Side-chain replacements in a minibinder against a Flavobacterium DUF4296 protein

The starting design is a helical minibinder of 80 residues that has no reliably predicted way of sitting on its target, a DUF4296 domain-containing protein from Flavobacterium. All structures and binding changes here are computed, not measured.

Target sequence: MKTIMSFLFVLVLSISSYAQEKNITPQNKLQADIKNGTVTLYVLSGIVSSATPADKGFLEKYNVKYHDFGCVIPENIDYYREYNLLVLQYLKKKFGTKWEKDVRKNILGSKEWKTKK

Starting binder sequence: SKEEEEIARLAKEAVKLAEKKGDEYIRKVRESLSDENFGKLLRKAVRNYLIYKEEMGEDEVDPEELRLFVRREFEQVMAQ

The two are predicted to dock like this:
């Protein structure tokens, strides 16, 4: 049991180190973005922009901005989906659920967010 | 495979719709590439569209939306 747990822990650390060599982990990115005031929700709007009138208030109330990939599929889409889900957890912890009525519906991870909560 | 068959079907549908709409960009790209490379690019564009639909949790293909995704992908390649 302990030997197996130690082996799995080393594997997880190795994966994290490999990711940091190429990319910052979603968790570390969020921590830095909170510190710097640059928390971002990544959007895949397709052909037509998904900007809404609520965007200004959302930025002012929660200090979260949007980055829209449009229809350009990012190579590391799983990274941005995980980061977005962490942002949503952060918003829920800090502000409850009132932000949900104002957030854009097409952020990466919106499907997962709806089914897990 | 079933996935390759569906991608091929959607690729044919996208090209047919683009031709019906007079979308010259598809014709220009076809003229600039081998048949093999055109087919590879087209299948990549269809695959990217299906990734987008899965991410959004949408099951149904919209032929006009697919046509525009294919056009956008081709525009990006030709801009190189």
């Amino acid at each position: 049991m302990k030997t197996i747990m130690s082996f799995l822990f080393v594997l997880v650390l190795s994966i994290s180190s490999y990711a940091q060599e190429k990319n910052i982990t979603p968790q570390n990115k969020l921590q830095a973005d909170i510190k710097n005031g640059t928390v971002t929700l990544y959007v895949l709007s397709g052909i037509v922009s998904s900007a809404t009138p609520a965007d200004k208030g959302f930025l002012e109330k929660y200090n979260v901005k949007y980055h829209d990939f449009g229809c350009v599929i990012p190579e590391n889409i799983d990274y941005y989906r995980e980061y977005n889900l962490l942002v949503l957890q952060y918003l829920k912890k800090k502000f409850g659920t009132k932000w949900e009525k104002d957030v854009r519906k097409n952020i990466l991870g919106s499907k997962e967010w709806k089914t897990k909560k | 495979s079933k996935e390759e068959e569906e991608i091929a079907r959607l690729a044919k549908e996208a090209v047919k719709l683009a031709e019906k709409k007079g979308d010259e960009y598809i014709r220009k790209v076809r003229e600039s590439l081998s048949d093999e490379n055109f087919g590879k690019l087209l299948r990549k564009a269809v695959r990217n569209y299906l990734i987008y639909k899965e991410e959004m949790g949408e099951d149904e293909v919209d032929p006009e939306e697919l046509r525009l995704f294919v056009r956008r992908e081709f525009e990006q390649v030709m801009a190189q």

Each variant is made from the best design so far, called the incumbent, and compared with it. Target residues are always labelled as such, and all other residues belong to the binder.

Q: Would swapping the starting design for the Ala14→Leu variant improve predicted binding?

A: Yes, it is an improvement, and the variant becomes the incumbent. Leu14 lies in helix 1 and makes no consistent contact with the target, so the contacts do not explain the gain.

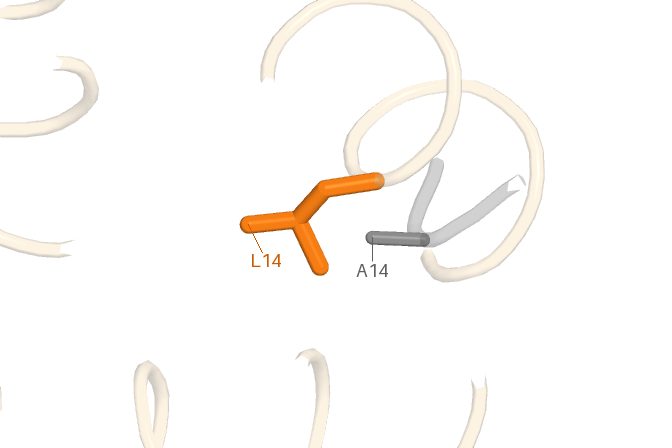
Ala14→Leu, with the old side chain gray and the new one orange; target residues, blue in the close-ups, are too distant to appear here. Here and below, any dashes link polar atoms that lie close in one sampled model; the text follows the consensus of the predictions, so the two can differ.

Q: Is predicted binding better after Glu73→Phe, or not?

A: Far better, and Phe73 is carried forward. In helix 4, the glutamate only grazes target Cys71, whereas the phenylalanine rests against target Cys71 and Val72. An aromatic ring probably suits this nonpolar stretch of loop better than a carboxylate does. Elsewhere, Asn48 gains a hydrogen bond to the backbone of target Cys71, Ile51 meets target Ile73, and Arg72 meets target Ile47.

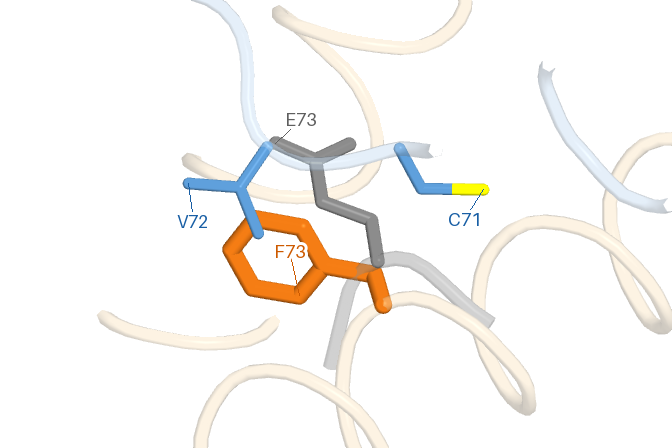
Glu73→Phe beside target Cys71 and Val72.

Q: How does Asn48→Leu alter the modelled interaction between binder and target?

A: The interaction is greatly diminished, so the incumbent stays. Asn48, in helix 3, lies against target Ile73 and hydrogen-bonds to the backbone of target Cys71. Leucine is similar in size and keeps the packing, but its side chain cannot form the bond, which suggests that the polar amide is what matters.

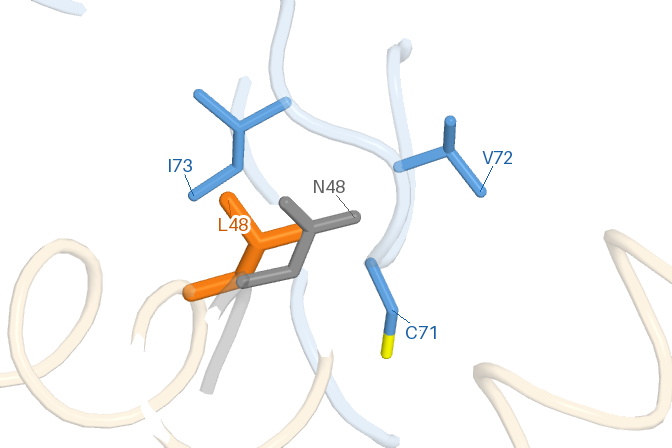
Asn48→Leu with target Cys71, Val72 and Ile73.

Q: Do Tyr52→Phe and Gln76→Asn together improve predicted binding?

A: No, they make it worse, and neither is kept. In helix 3, Phe52 retains the tyrosine's contacts with target Leu44 and Gly46 and adds target Ser45. In helix 4, Asn76 still touches target Val72 but lacks the glutamine's hydrogen bonds to the backbone of target Phe69 and Cys71. The shorter amide may fail to reach, although the effects of the two replacements cannot be separated.

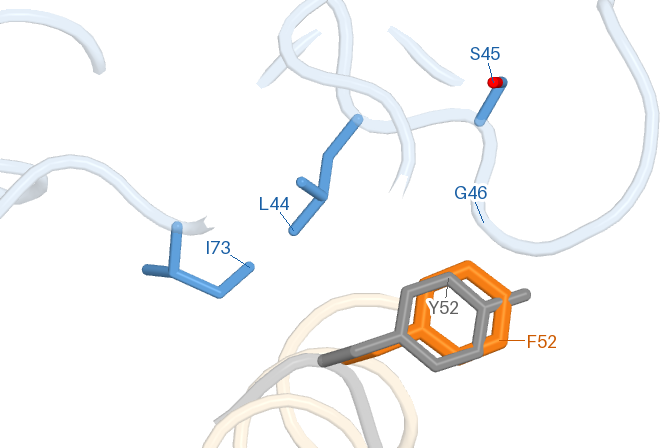
Tyr52→Phe with target Leu44, Ser45, Gly46 and Ile73.

Q: Would trading the incumbent for the Gln76→Tyr variant improve predicted binding?

A: No, it is a setback, and Gln76 stays. Tyrosine preserves the contact with target Val72 but gives up the backbone bonds to target Phe69 and Cys71. Meanwhile, Asn48 shifts its bond from target Cys71 to the backbone of target Ile73, and the backbone of Glu54 bonds to target Lys111. These adjustments apparently cannot make up for the missing glutamine amide.

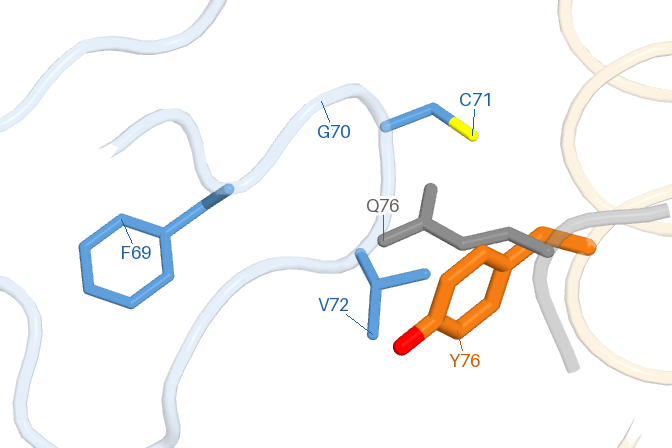
Gln76→Tyr with target Phe69, Gly70, Cys71 and Val72.

Q: Is binding expected to be better after Leu68→Lys, or not?

A: Not better, but about the same, so Leu68 remains. Either side chain at this helix 4 position leans on target Ile47. The hydrocarbon stem of lysine can plausibly stand in for leucine while its charged tip stays in water.

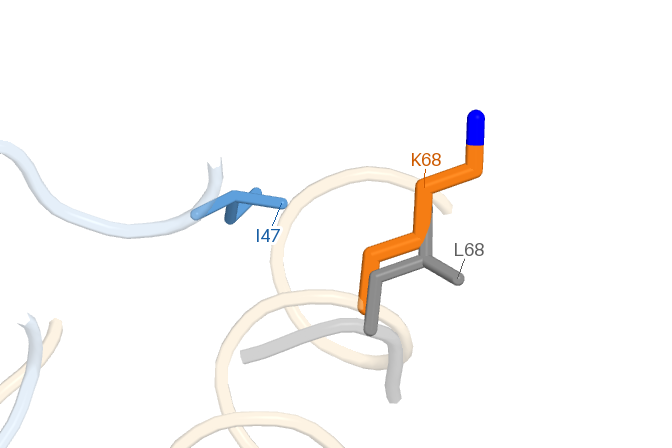
Leu68→Lys beside target Ile47.

Q: What does the binder replacement Phe69→Tyr do to the modelled interaction?

A: The interaction is enhanced, and this variant is the new incumbent. The ring, in helix 4, still lies against target Gly46, Ile47 and Cys71, spanning two loops, and now also hydrogen-bonds to the backbone of target Cys71. The added hydroxyl probably helps by supplying a bond without sacrificing packing. Asn48 moves its own backbone bond from target Cys71 to target Ile73.

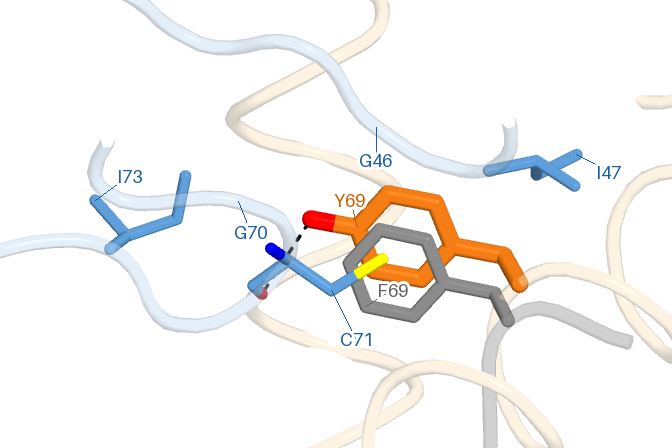
Binder Phe69→Tyr with target Gly46, Ile47, Gly70, Cys71 and Ile73.

Q: Does Tyr52→Leu improve computed binding to the target?

A: No, it makes it much worse, and Tyr52 is retained. Tyrosine covers target Leu44 and Gly46, while leucine touches target Leu44 and Ile47. The surroundings also rearrange: Tyr49 and Glu65 meet target Ile47 as Leu68 leaves it, Glu55 loses target Leu44, and the Asn48 bond returns to target Cys71. A flat ring may fit over the target's glycine in a way that a branched side chain cannot.

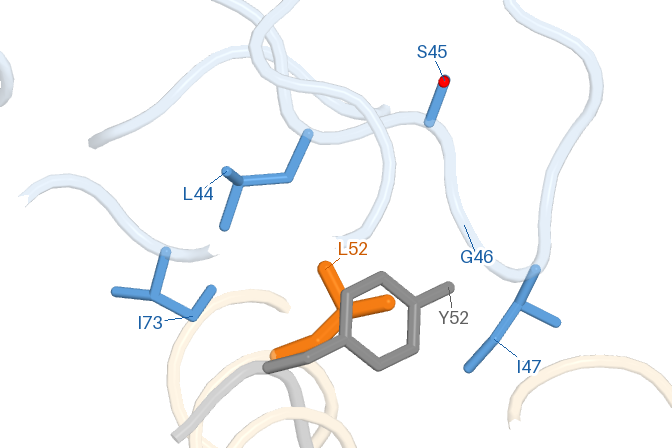
Tyr52→Leu with target Leu44, Ser45, Gly46, Ile47 and Ile73.

Q: Would a variant carrying Glu55→Val and Tyr69→Trp be expected to bind better than the incumbent?

A: No, it is a large setback, and both are dropped. Glu55, in helix 3, forms a salt bridge with target Arg81, bonds to the backbone of target Gly109 and contacts target Leu44 and Leu108, though it sits near the like charge of target Glu112. Valine merely brushes target Ile77, Arg81 and Leu108. Trp69 keeps the tyrosine's packing partners but loses the bond to target Cys71.

In addition, Met56 parts from target Asn106, and target Ile47 loses its contact with Leu68 and its bond to Arg72. The missing polar links are a likely cause, but neither replacement can be blamed alone.

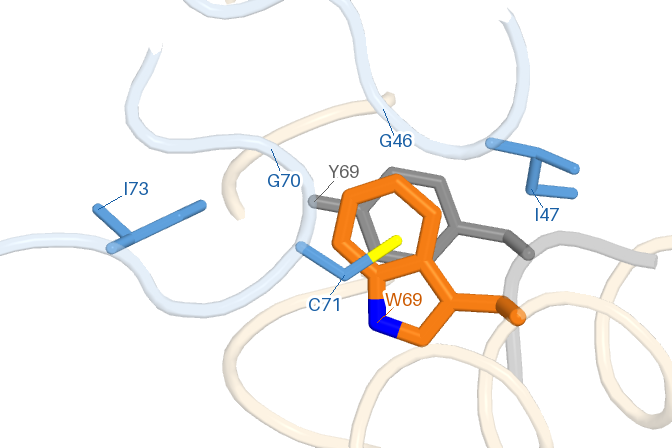
Tyr69→Trp with target Gly46, Ile47, Gly70, Cys71 and Ile73.

Q: Is modelled binding better after Glu54→Trp, or not?

A: It is essentially unchanged, and the incumbent stands. Glu54, in helix 3, hardly reaches target Lys111. Tryptophan lies against that lysine and bonds to it through the binder's backbone. Next door, Glu55 gains contact with target Ile77 but loses its bond to target Gly109, so gains and losses may cancel.

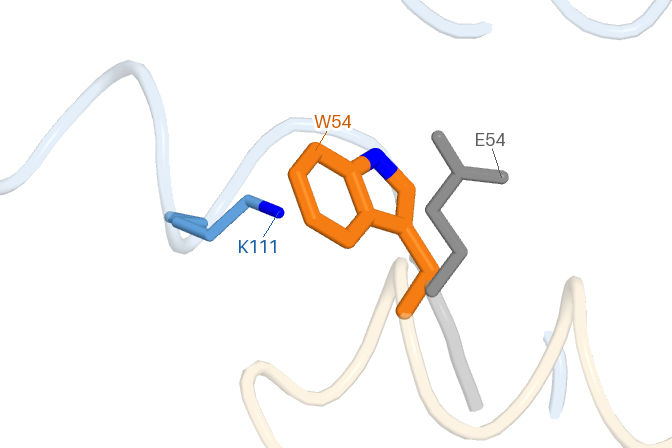
Glu54→Trp beside target Lys111.

Q: How does Phe73→Ile alter the predicted interaction?

A: It is sharply diminished, so Phe73 stays. The ring's packing against target Cys71 and Val72 shrinks to a glancing touch on target Cys71. Leu68 also loses target Ile47, Tyr69 loses target Gly46, and Gln76 loses its bond to target Phe69. Being nonpolar seems insufficient here, and the ring's reach may help to seat the rest of helix 4.

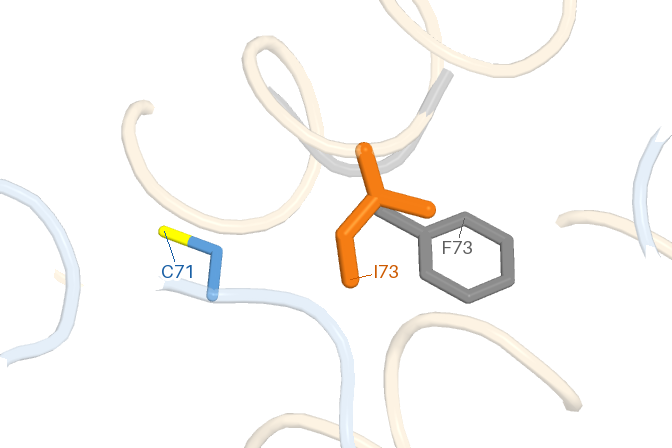
Phe73→Ile near target Cys71, with the old binder laid onto the new pose.

Q: Does Asn48→Ser improve predicted binding?

A: No, it makes it worse, and Asn48 is kept. Serine still touches target Ile73 but does not bond to its backbone as asparagine does. Although polar, serine is probably too short. Taken with the leucine variant, this suggests that the position needs both a hydrogen-bonding group and enough length to deliver it.

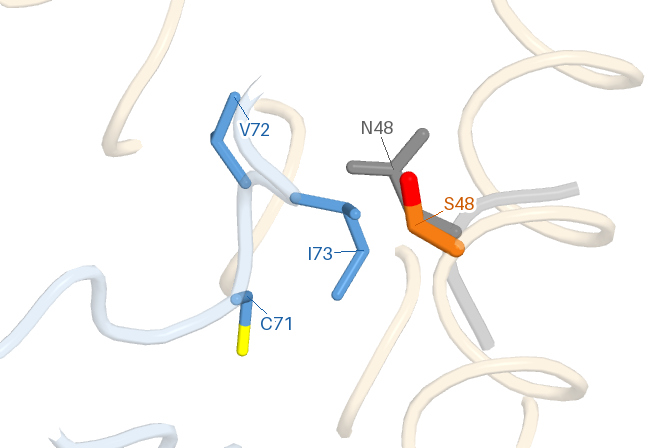
Asn48→Ser with target Cys71, Val72 and Ile73.

Q: Would swapping the incumbent for a variant with Tyr69→Ile and Arg72→Gln improve computed binding?

A: No, it is a major setback, and neither is adopted. In the incumbent, Tyr69 spans target Gly46, Ile47 and Cys71 and bonds to the cysteine's backbone, while Arg72, also in helix 4, touches target Ile47 and bonds to its backbone. The variant cannot be placed reliably on the target, so its contacts are unknown. Losing the ring is a plausible cause, but that change is not isolated.

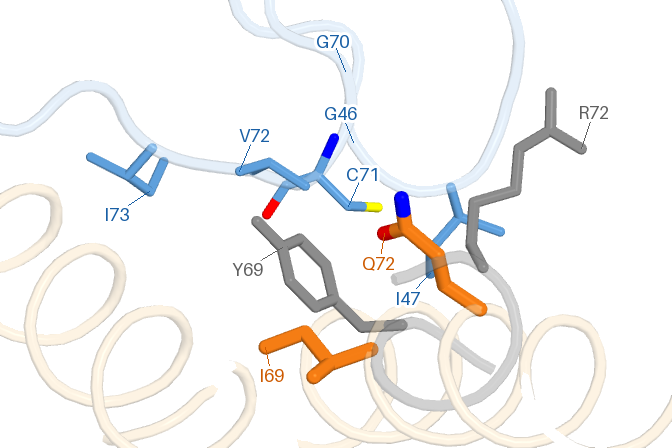
Tyr69→Ile and Arg72→Gln, laid onto the earlier design's pose, with target Gly46, Ile47 and Gly70 through Ile73.

Q: Is predicted binding better after Glu54→Leu, or not?

A: It is about the same, and the incumbent remains. Like glutamate, leucine only skims target Lys111, which suggests a tolerant position at the rim of the interface. Arg72 loses its bond to the backbone of target Ile47 at no evident cost.

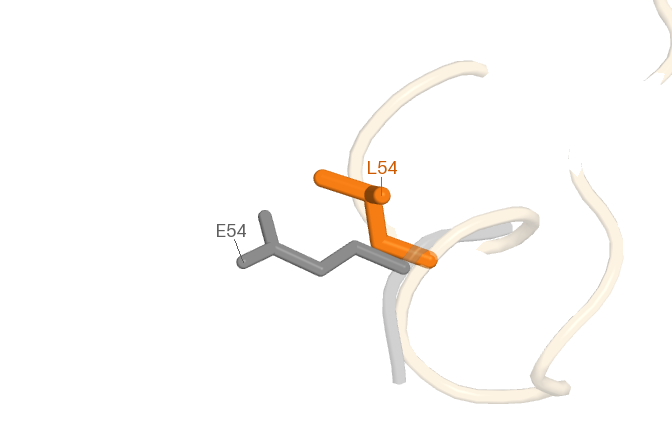
Glu54→Leu, with no target residue near enough to be drawn.

Q: How do Glu54→Lys and Met56→Tyr together alter the computed interaction?

A: The interaction is enhanced, and both pass into the new incumbent. Lys54 remains in marginal contact with target Lys111. Tyr56, in helix 3, keeps the methionine's packing against target Leu44 and Asn106 and adds hydrogen bonds to the backbone of both, while Arg72 loses its bond to target Ile47. The new bonds offer a reasonable explanation, but neither replacement is tested alone, so the credit belongs to the pair.

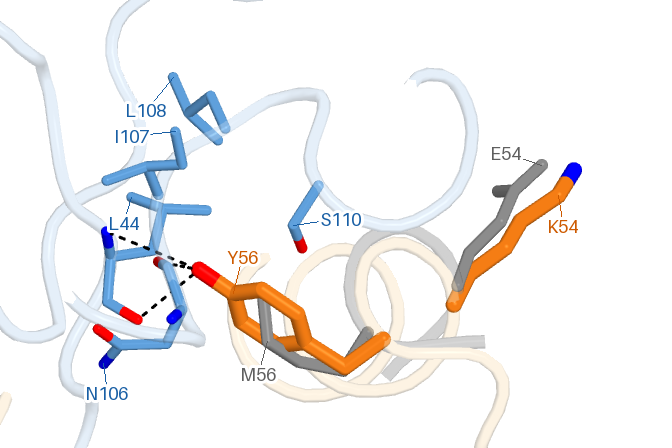
Met56→Tyr and Glu54→Lys with target Leu44, Asn106, Ile107, Leu108 and Ser110.

Q: Does Arg72→Val improve modelled binding?

A: No, it is roughly neutral, so Arg72 stays. In this incumbent the arginine simply rests on target Cys71, and valine touches both target Cys71 and Ile47. Modest packing appears to be enough, with no need for a positive charge.

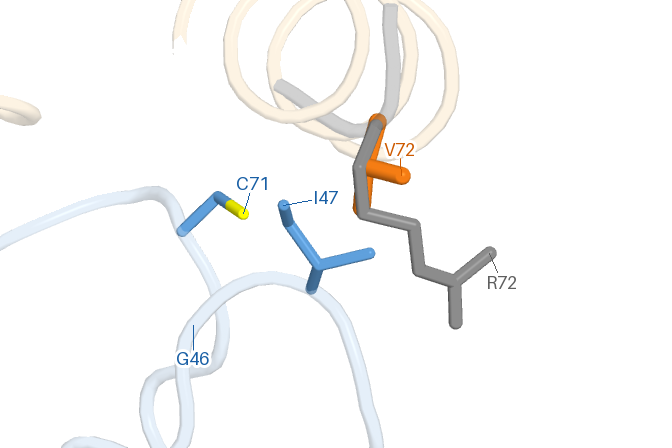
Arg72→Val with target Gly46, Ile47 and Cys71.

Q: Would exchanging the incumbent for the Ile51→Ala variant improve predicted binding?

A: No, it is a lateral change, and Ile51 remains. Both residues contact target Ile73 from helix 3. Since the much smaller alanine does about as well, the extra bulk of isoleucine probably contributes little.

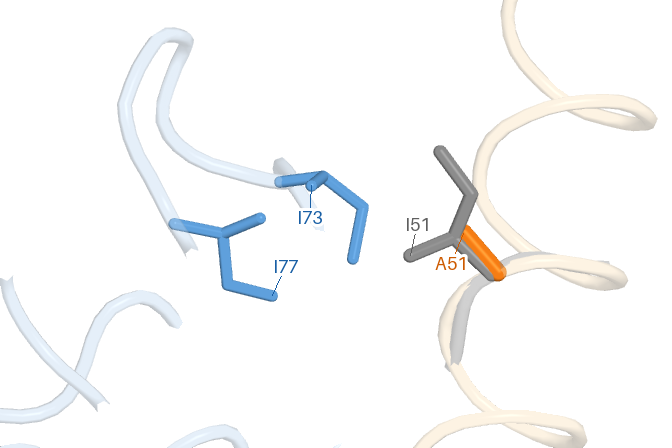
Ile51→Ala with target Ile73 and Ile77.

Q: Is computed binding better after Gln76→Trp, or not?

A: It is worse, and Gln76 is retained. Tryptophan spreads across target Phe69, Gly70 and Val72, and Arg72 regains its bond to target Ile47, but the backbone bonds to target Phe69 and Cys71 disappear. As with tyrosine at this position, aromatic packing seems a poor exchange for a well-placed amide.

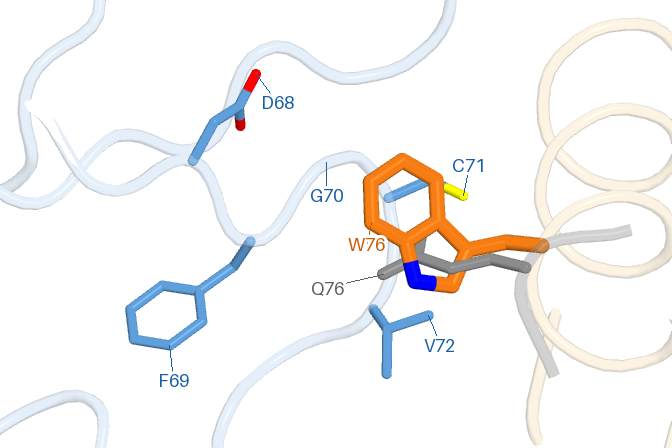
Gln76→Trp with target Asp68, Phe69, Gly70, Cys71 and Val72.

Q: What do Asn48→Ile and Gln76→Val together do to the predicted interaction?

A: It is greatly diminished, and the incumbent holds. The variant has no dependable placement from which to read contacts. Neither new side chain could form the backbone bonds that Asn48 makes to target Ile73 and Gln76 makes to target Phe69 and Cys71. That fits the earlier losses at both positions, though each replacement's share is unknown.

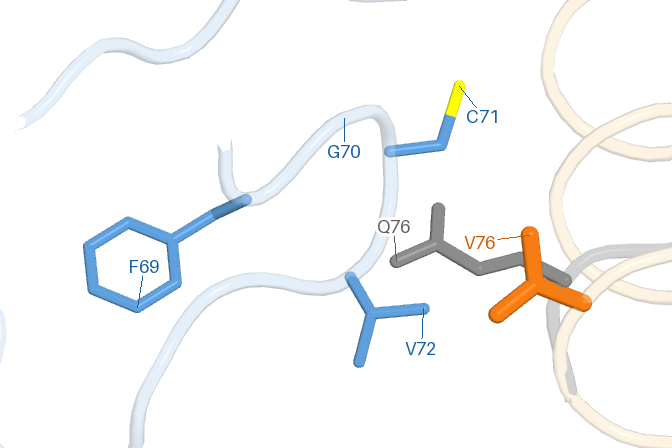
Gln76→Val, laid onto the earlier design's pose, with target Phe69, Gly70, Cys71 and Val72.

The best design overall combines Ala14→Leu, Glu54→Lys, Met56→Tyr, Phe69→Tyr and Glu73→Phe. It is predicted to bind far better than the starting design, through a confidently modelled interface on helices 3 and 4.

Final binder sequence: SKEEEEIARLAKELVKLAEKKGDEYIRKVRESLSDENFGKLLRKAVRNYLIYKKEYGEDEVDPEELRLYVRRFFEQVMAQ

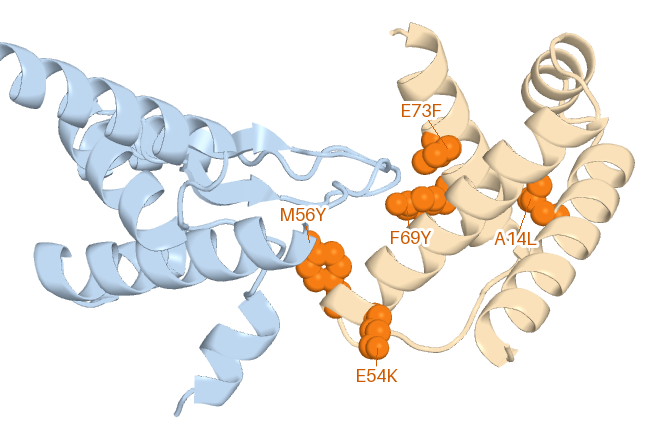
The whole final complex, with the target pale blue, the binder pale orange and the side chains that differ from the start as orange spheres.

Against this target, the predictions favor a binder that covers nonpolar loop residues while hydrogen-bonding to the loops' backbone. Aromatic rings supply much of the cover: Phe73 on target Cys71 and Val72, Tyr52 on target Leu44 through Gly46, and Tyr69 between those loops, with its bond to target Cys71. Tyr56, favored in company with Lys54, likewise combines packing and backbone bonds at target Leu44 and Asn106.

The predictions also favor amides of suitable length, Asn48 and Gln76, along the backbone of target Phe69 through Ile73. Glu55 opposite target Arg81 looks worth keeping, although the evidence comes from a paired replacement, and Leu14 is favored for reasons the contacts do not reveal. Positions 51, 54, 68 and 72 tolerate the single replacements tried. The changes to avoid, according to the predictions, are trading the rings at 52 and 73 for branched aliphatic side chains, and replacing the amides at 48 and 76 with residues that keep the packing but give up the backbone bonds.